The target is a helix-turn-helix domain-containing protein from the Terrabacteria group.

Target sequence: MATFTQHTVPECPYVTTQSVLSGKWSILLLHHIEEGPIRFNEMHRRLTGISQATLTKQLRQLEEDGLIVRKVYAQVPPKVEYELSEIGQEFKMVLQQIEVFGDKYINFVKSKKSE

Starting minibinder: SYLEAVKELVKIFKENIKDEEIEDIIDYVEERLYELIDYIETGDPEEAKEAYEQLKKSVIYLKKLVKEKLKEQQ

Structure prediction before any mutation:
């Protein structure tokens, strides 16, 4: 069972959310894990430019923050997959709004380039 | 070192062998390898010990499976 390791009681929803999304790849990882369950090397393949060492660290941080769960299937060969935790499922609504804003910002940037 | 030897072994097998069963084990080995490296860096000795044992078992299994598959090709 993954151990939740937060050192202080959070006071502000924006501060706490910023903290759990502080990794460079956090949003993209959560996006792909939301579509999951997904394996480590598949995530590595999808996230162009991330090293395996960085991926390991980012996944560990997400697990320690309680947003994802690493599932180990006791079989031969053993299989390890990542999926959203129960609280991580609540992040799906945030990802949806990030996509909505992202689409609008892309259009904004395109309109500036046509000037 | 043992970690560097495992990295090289995995590289060789990934480059030379196209087999789904072997690829699944390589995924598992690489995950344990980088997990172990991370635990060593963070100074988590109990986690590192467990990760090391899992890595060793998976490397042994990988070598056995590759040997078996090469015999089938003869």
């Amino acid at each position: 069972m993954a151990t939740f390791t937060q050192h202080t009681v959070p006071e502000c929803p924006y501060v706490t959310t910023q903290s759990v999304l502080s990794g460079k790849w956090s949003i993209l990882l959560l996006h792909h894990i939301e579509e999951g369950p997904i394996r480590f090397n598949e995530m590595h393949r999808r996230l162009t430019g991330i090293s395996q060492a960085t991926l390991t660290k980012q996944l560990r941080q997400l697990e320690e923050d309680g947003l994802i769960v690493r599932k180990v299937y006791a079989q031969v060969p053993p299989k390890v997959e990542y999926e959203l935790s129960e609280i991580g499922q609540e992040f799906k609504m945030v990802l949806q709004q990030i996509e909505v804003f992202g689409d609008k910002y892309i259009n904004f940037v395109k309109s500036k380039k046509s000037e | 070192s043992y970690l560097e030897a495992v990295k090289e072994l995995v590289k060789i097998f990934k480059e030379n062998i196209k087999d789904e069963e072997i690829e699944d084990i390589i995924d598992y080995v690489e995950e344990r390898l980088y997990e172990l490296i991370d635990y060593i860096e963070t100074g988590d000795p109990e986690e590192a010990k467990e990760a090391y044992e899992q890595l060793k078992k998976s490397v042994i299994y990988l070598k056995k499976l590759v040997k078996e598959k090469l015999k089938e090709q003869q």

All structures, and every call on whether an edit helped, hurt or made no difference, were computed rather than measured.

### Mutant 1: R32H

The first edit tried was R32H, and predicted binding dropped. Binder R32, on helix 2, sat near target R70, so removing its positive charge might have seemed helpful. The mutant could not be placed reliably on the target, however, and the contacts did not explain the loss.

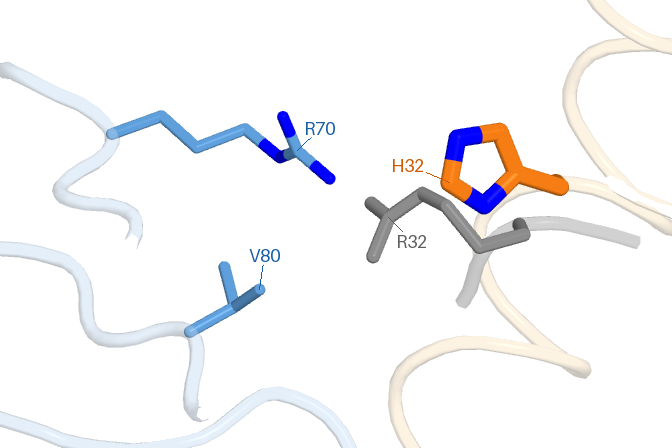
R32H near target R70 and V80, with the old side chain in gray, the new one in orange and target residues in blue. Throughout, dashed lines are the polar contacts of just the one model drawn; only those that persist from model to model count as bonds in the text.

### Mutant 2: Y34V

The Y34V mutant had lower predicted affinity than the working design, still the starting sequence. Y34, on helix 2, had rested against target Q52, A53 and T56. No dependable pose emerged, but valine was probably too short to cover that patch.

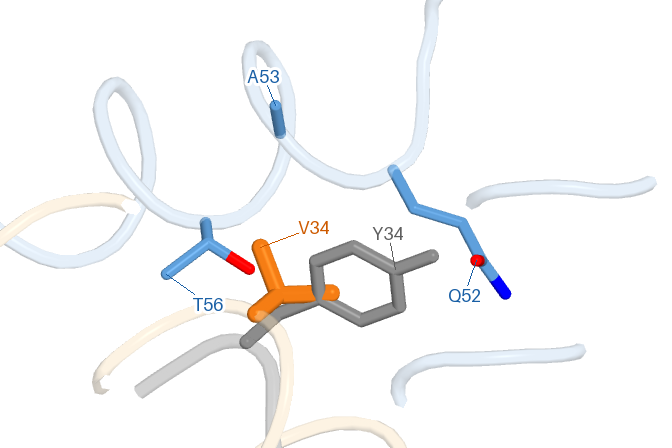
Y34V with target Q52, A53 and T56.

### Mutant 3: I25V

For I25V, the computed verdict was neutral, and the edit was not kept. I25, on helix 2, had leaned on target P77. Losing one carbon seemed tolerable, though the mutant's placement was too uncertain to show whether valine preserved the contact.

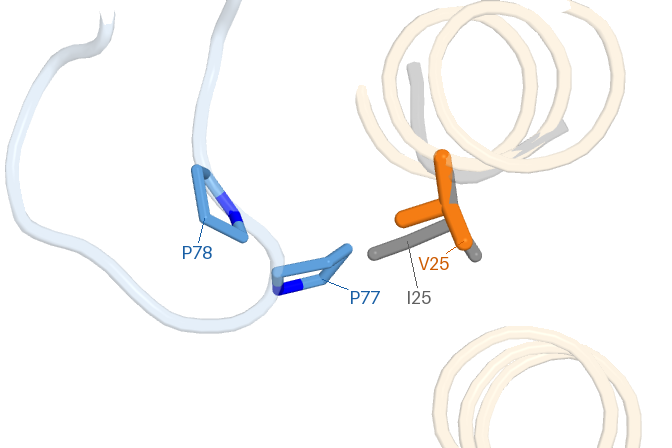
I25V beside target P77 and P78.

### Mutant 4: Y34N

Once Y34N was made, the modelled interaction weakened. Asparagine's contacts could not be established, but like valine it lacks the broad ring that had covered target Q52, A53 and T56. With both a polar and a nonpolar replacement losing ground, size or aromatic shape likely mattered.

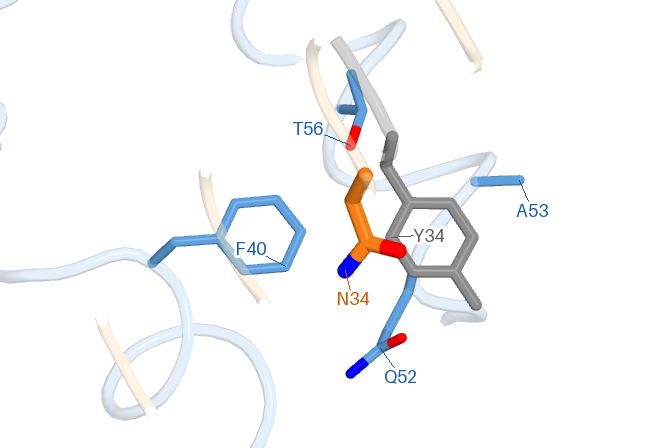
Y34N with target F40, Q52, A53 and T56.

### Mutant 5: Y28R

Y28R was evaluated next, and the prediction was unfavorable. Y28, on helix 2, had nestled against target P78 and V80. The new pose was unreliable, but a flexible, charged arginine would plausibly suit this nonpolar surface less well than a ring.

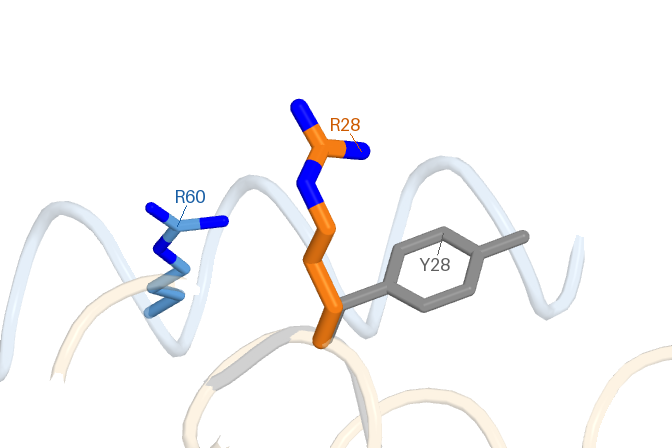
Y28R with target R60, the old binder overlaid on the new pose.

### Mutant 6: I25Q and D38P

Together, I25Q and D38P were predicted to weaken binding. I25 had touched target P77, while D38, further along helix 2, lay against target K57 and formed a salt bridge with R60. Proline lacks the backbone NH needed for helical hydrogen bonding, making it a natural suspect. Still, neither edit was isolated, and the new contacts were uncertain.

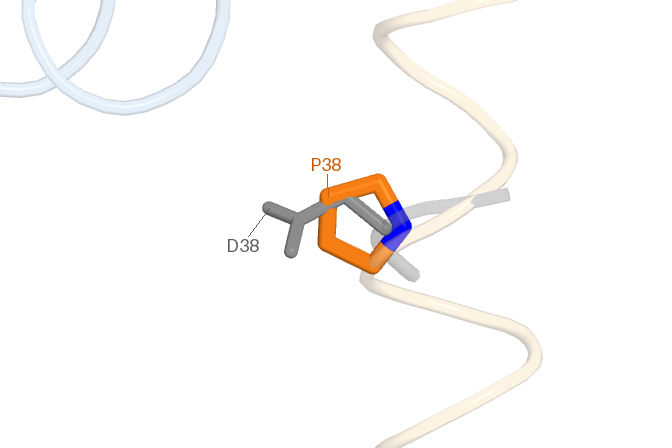
D38P, with the old binder superimposed on the new pose and no target residue near enough to draw.

### Mutant 7: D27P and D44E

D27P was tried with D44E, and modelled binding fell. D27, on helix 2, had paired with target R39 and hydrogen-bonded to N41, while D44, in a binder loop, had paired with target R60. No trustworthy complex resulted. Proline removed a charge and may have distorted the helix, although the milder D44E could also have contributed.

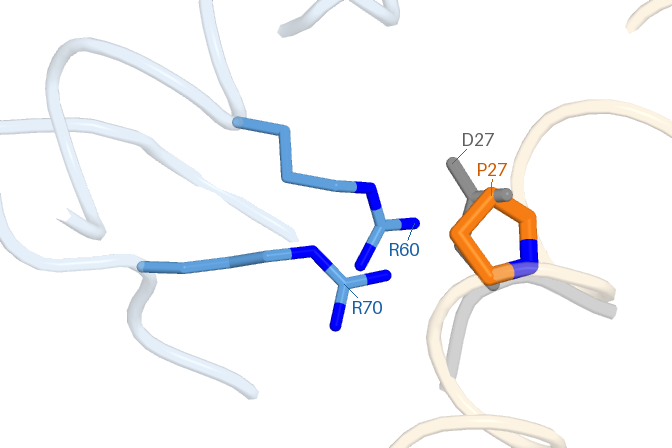
D27P with target R60 and R70, the old binder laid over the new pose.

### Mutant 8: Y39D

The Y39D mutant had higher predicted affinity and became the working design. Tyrosine, late in helix 2, had simply rested against target R60, whereas aspartate formed a salt bridge with it. Binder E35 and D38 also gained packing against R60, and D38 gained a salt bridge to target K57, though binder Y34 lost touch with target T56. Another carboxylate apparently suited this positively charged stretch of target helix.

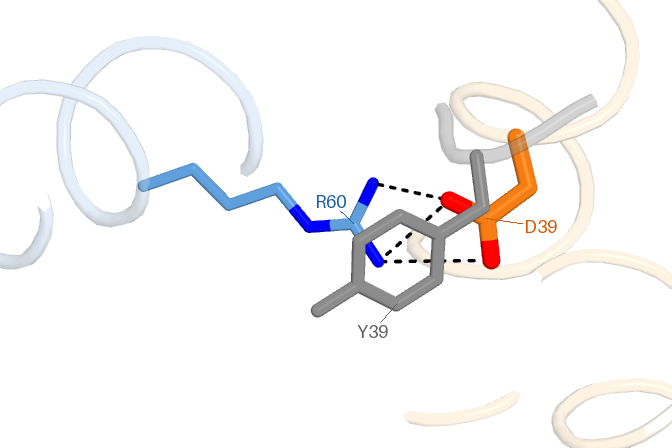
Y39D beside target R60.

### Mutant 9: D38G

The computed verdict on D38G was a loss. D38 had formed salt bridges with both target K57 and R60. The mutant's pose was unresolved, but glycine offers no side chain to either partner and tends to loosen helices, and either effect could explain the result.

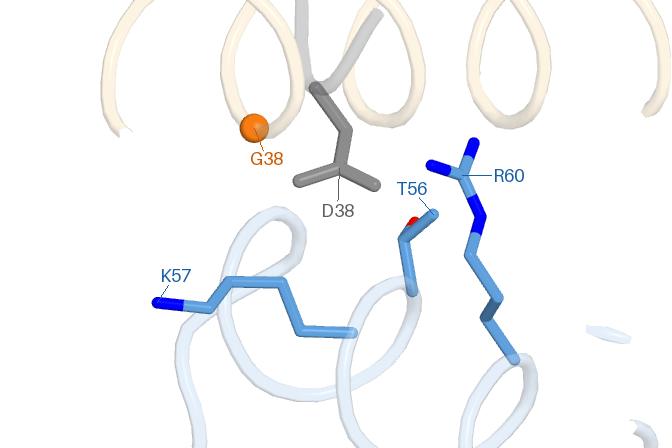
D38G with target T56, K57 and R60.

### Mutant 10: E31H

With E31H in place, the predicted interaction was greatly strengthened, and the edit joined Y39D in the working design. In the middle of helix 2, histidine kept glutamate's contacts, lying against target F40, V80 and Y82 and hydrogen-bonding to Y82. Nearby, binder D27 settled against target R39 and traded its earlier hydrogen bond to N41 for bonds to the target backbone at F40 and N41.

The unchanged partners at position 31 did not explain so large a gain. A mostly neutral ring may have been easier to bury among nonpolar and aromatic groups than a carboxylate.

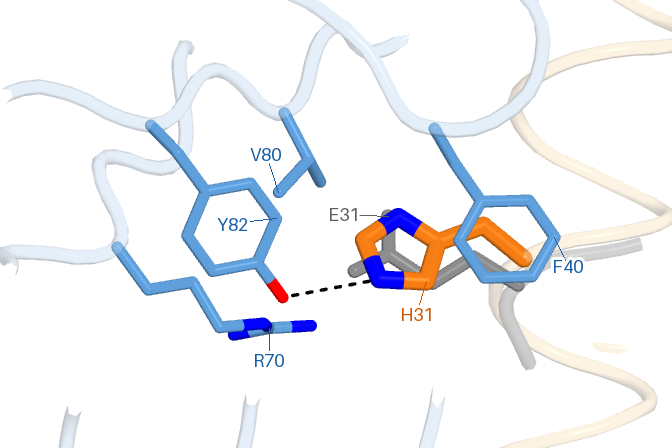
E31H among target F40, R70, V80 and Y82.

### Mutant 11: E35I and E41Q

E35I and E41Q were evaluated together, and the prediction was strongly unfavorable. On helix 2, E35 had formed a salt bridge with target R70 and contacted R60, while E41 had paired with target K57. The mutant could not be positioned with confidence. Removing two acids opposite a basic surface was the likely cause, but their shares could not be separated.

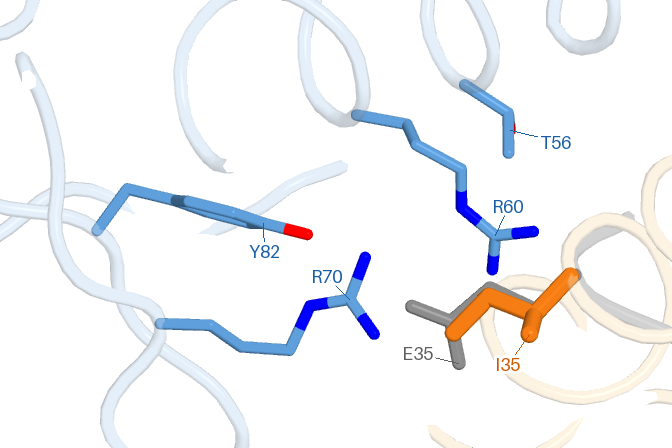
E35I with target T56, R60, R70 and Y82.

### Mutant 12: E30L

E30L was predicted to weaken binding. E30, on helix 2, had hydrogen-bonded to target N41 and Q52, whereas leucine only grazed N41. Binder D27 also lost its bond to the backbone of target F40, although binder D38 picked up contact with target T56. The two target amides seemed to prefer a polar partner.

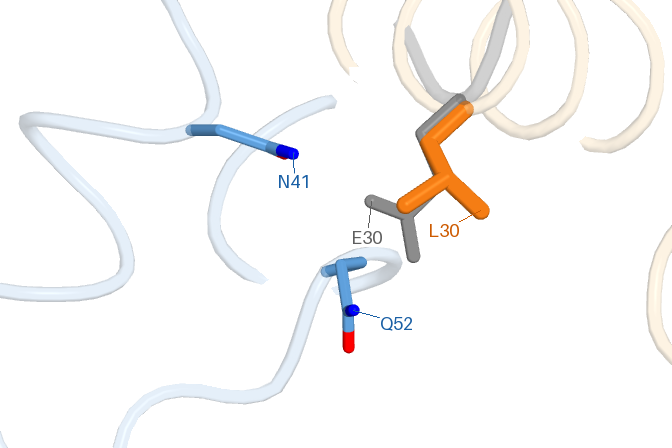
E30L beside target N41 and Q52.

### Mutant 13: D39K

When D39K was tried, modelled binding dropped sharply. The salt bridge to target R60 vanished, and lysine hardly reached that residue. Binder D38 also lost its bridge to target K57, among other changes, and new contacts such as binder Y28 against target K79 did not compensate. With aspartate ahead of tyrosine and lysine far behind aspartate, charge matching was the simplest reading.

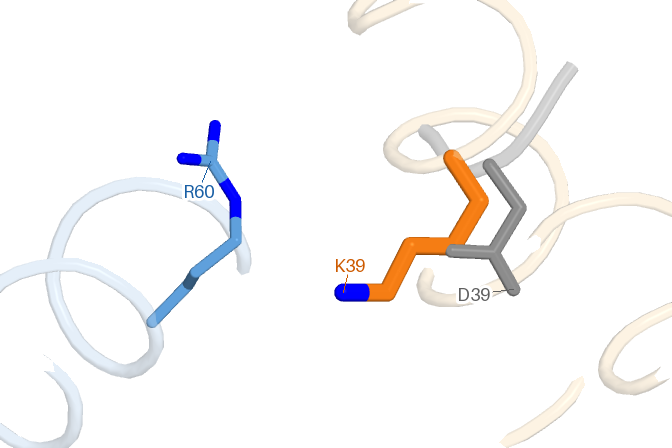
D39K beside target R60.

### Mutant 14: D27R

The D27R mutant had far lower predicted affinity than the working design. D27 had tucked against target R39 and N41 while hydrogen-bonding to the backbone of F40 and N41. No reliable pose was found, but arginine is much longer, cannot accept hydrogen bonds as aspartate does, and may have been repelled by target R39.

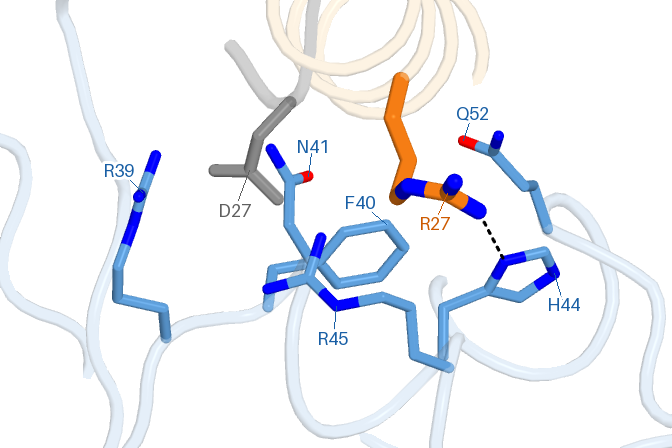
D27R with target R39, F40, N41, H44, R45 and Q52.

### Mutant 15: Y61F

Y61F drew a neutral computed verdict and was not carried forward. On helix 3, phenylalanine lay against target V76 and P77 just as tyrosine had. The ring evidently sufficed for this nonpolar loop, with the hydroxyl adding little.

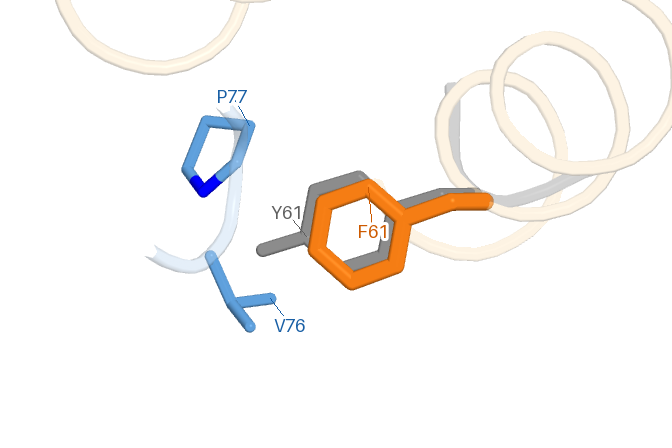
Y61F with target V76 and P77.

### Mutant 16: D24S and R32I

Once D24S and R32I were made, the modelled interaction strengthened, and both entered the working design. Early in helix 2, serine replaced aspartate's salt bridge to target R39 with hydrogen bonds, one involving backbone. Isoleucine removed the positive charge near target R70 while scarcely contacting it. Elsewhere, binder D38 lost its packing against target R60 but kept the salt bridge.

Neither edit could be credited alone. Relief of repulsion was at most a partial explanation, since R32H had also removed that arginine and fared worse in the starting sequence.

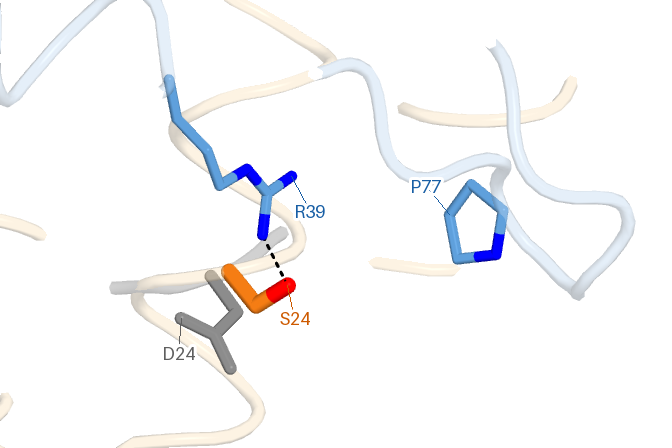
D24S with target R39 and P77.

### Mutant 17: D38Y

D38Y was evaluated, and the prediction was neutral, so aspartate stayed. Tyrosine exchanged the salt bridges to target K57 and R60 for packing across T56, K57 and R60. Binder E35 lost its contacts with target R60 and binder E41 its bridge to K57, while binder E47 gained contacts with target M1. Added packing may have offset the lost charge pairs, something glycine could not offer.

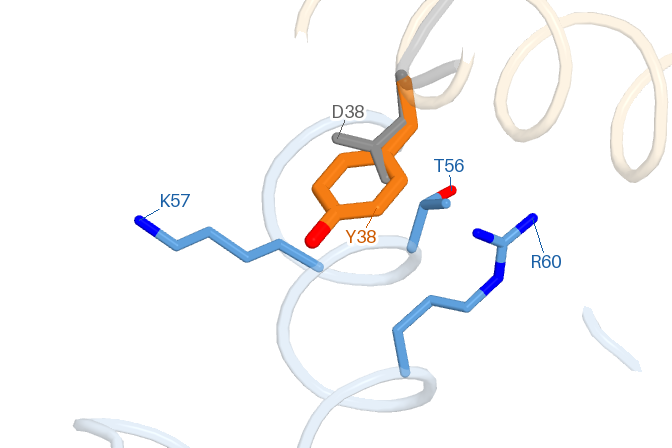
D38Y with target T56, K57 and R60.

### The final design

The best design carried D24S, E31H, R32I and Y39D. It had a confidently modelled interface and was predicted to bind far better than the start.

Final sequence: SYLEAVKELVKIFKENIKDEEIESIIDYVEHILYELIDDIETGDPEEAKEAYEQLKKSVIYLKKLVKEKLKEQQ

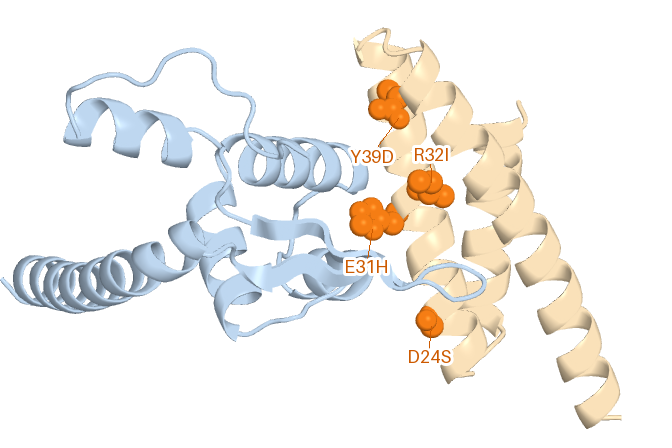
The final complex, with the target in pale blue, the binder in pale orange and side chains that differ from the start as orange spheres.

### What this target wants

The predictions favored a binder whose helix 2 carried most of the interface, with acids at E35, D38, D39 and E41 facing target K57, R60 and R70. Tyrosine was a tolerable alternative at position 38. Earlier in that helix, they favored hydrogen-bonding side chains, especially D27 and E30, opposite target R39 through N41. Binder S24 and I32 were supported only as a pair.

Rings were preferred for packing: binder H31 against target F40, V80 and Y82, binder Y28 against target P77, P78 and V80, and binder Y34 against target Q52 and A53. On helix 3, either tyrosine or phenylalanine at position 61 covered target V76 and P77.

On the binder, the predictions argued against positive charge at 27, 28 or 39, leucine at 30, histidine at 32, small side chains at 34 and glycine at 38. On the evidence of paired edits only, they also disfavored prolines in helix 2 and removing the acids at 35 and 41 together.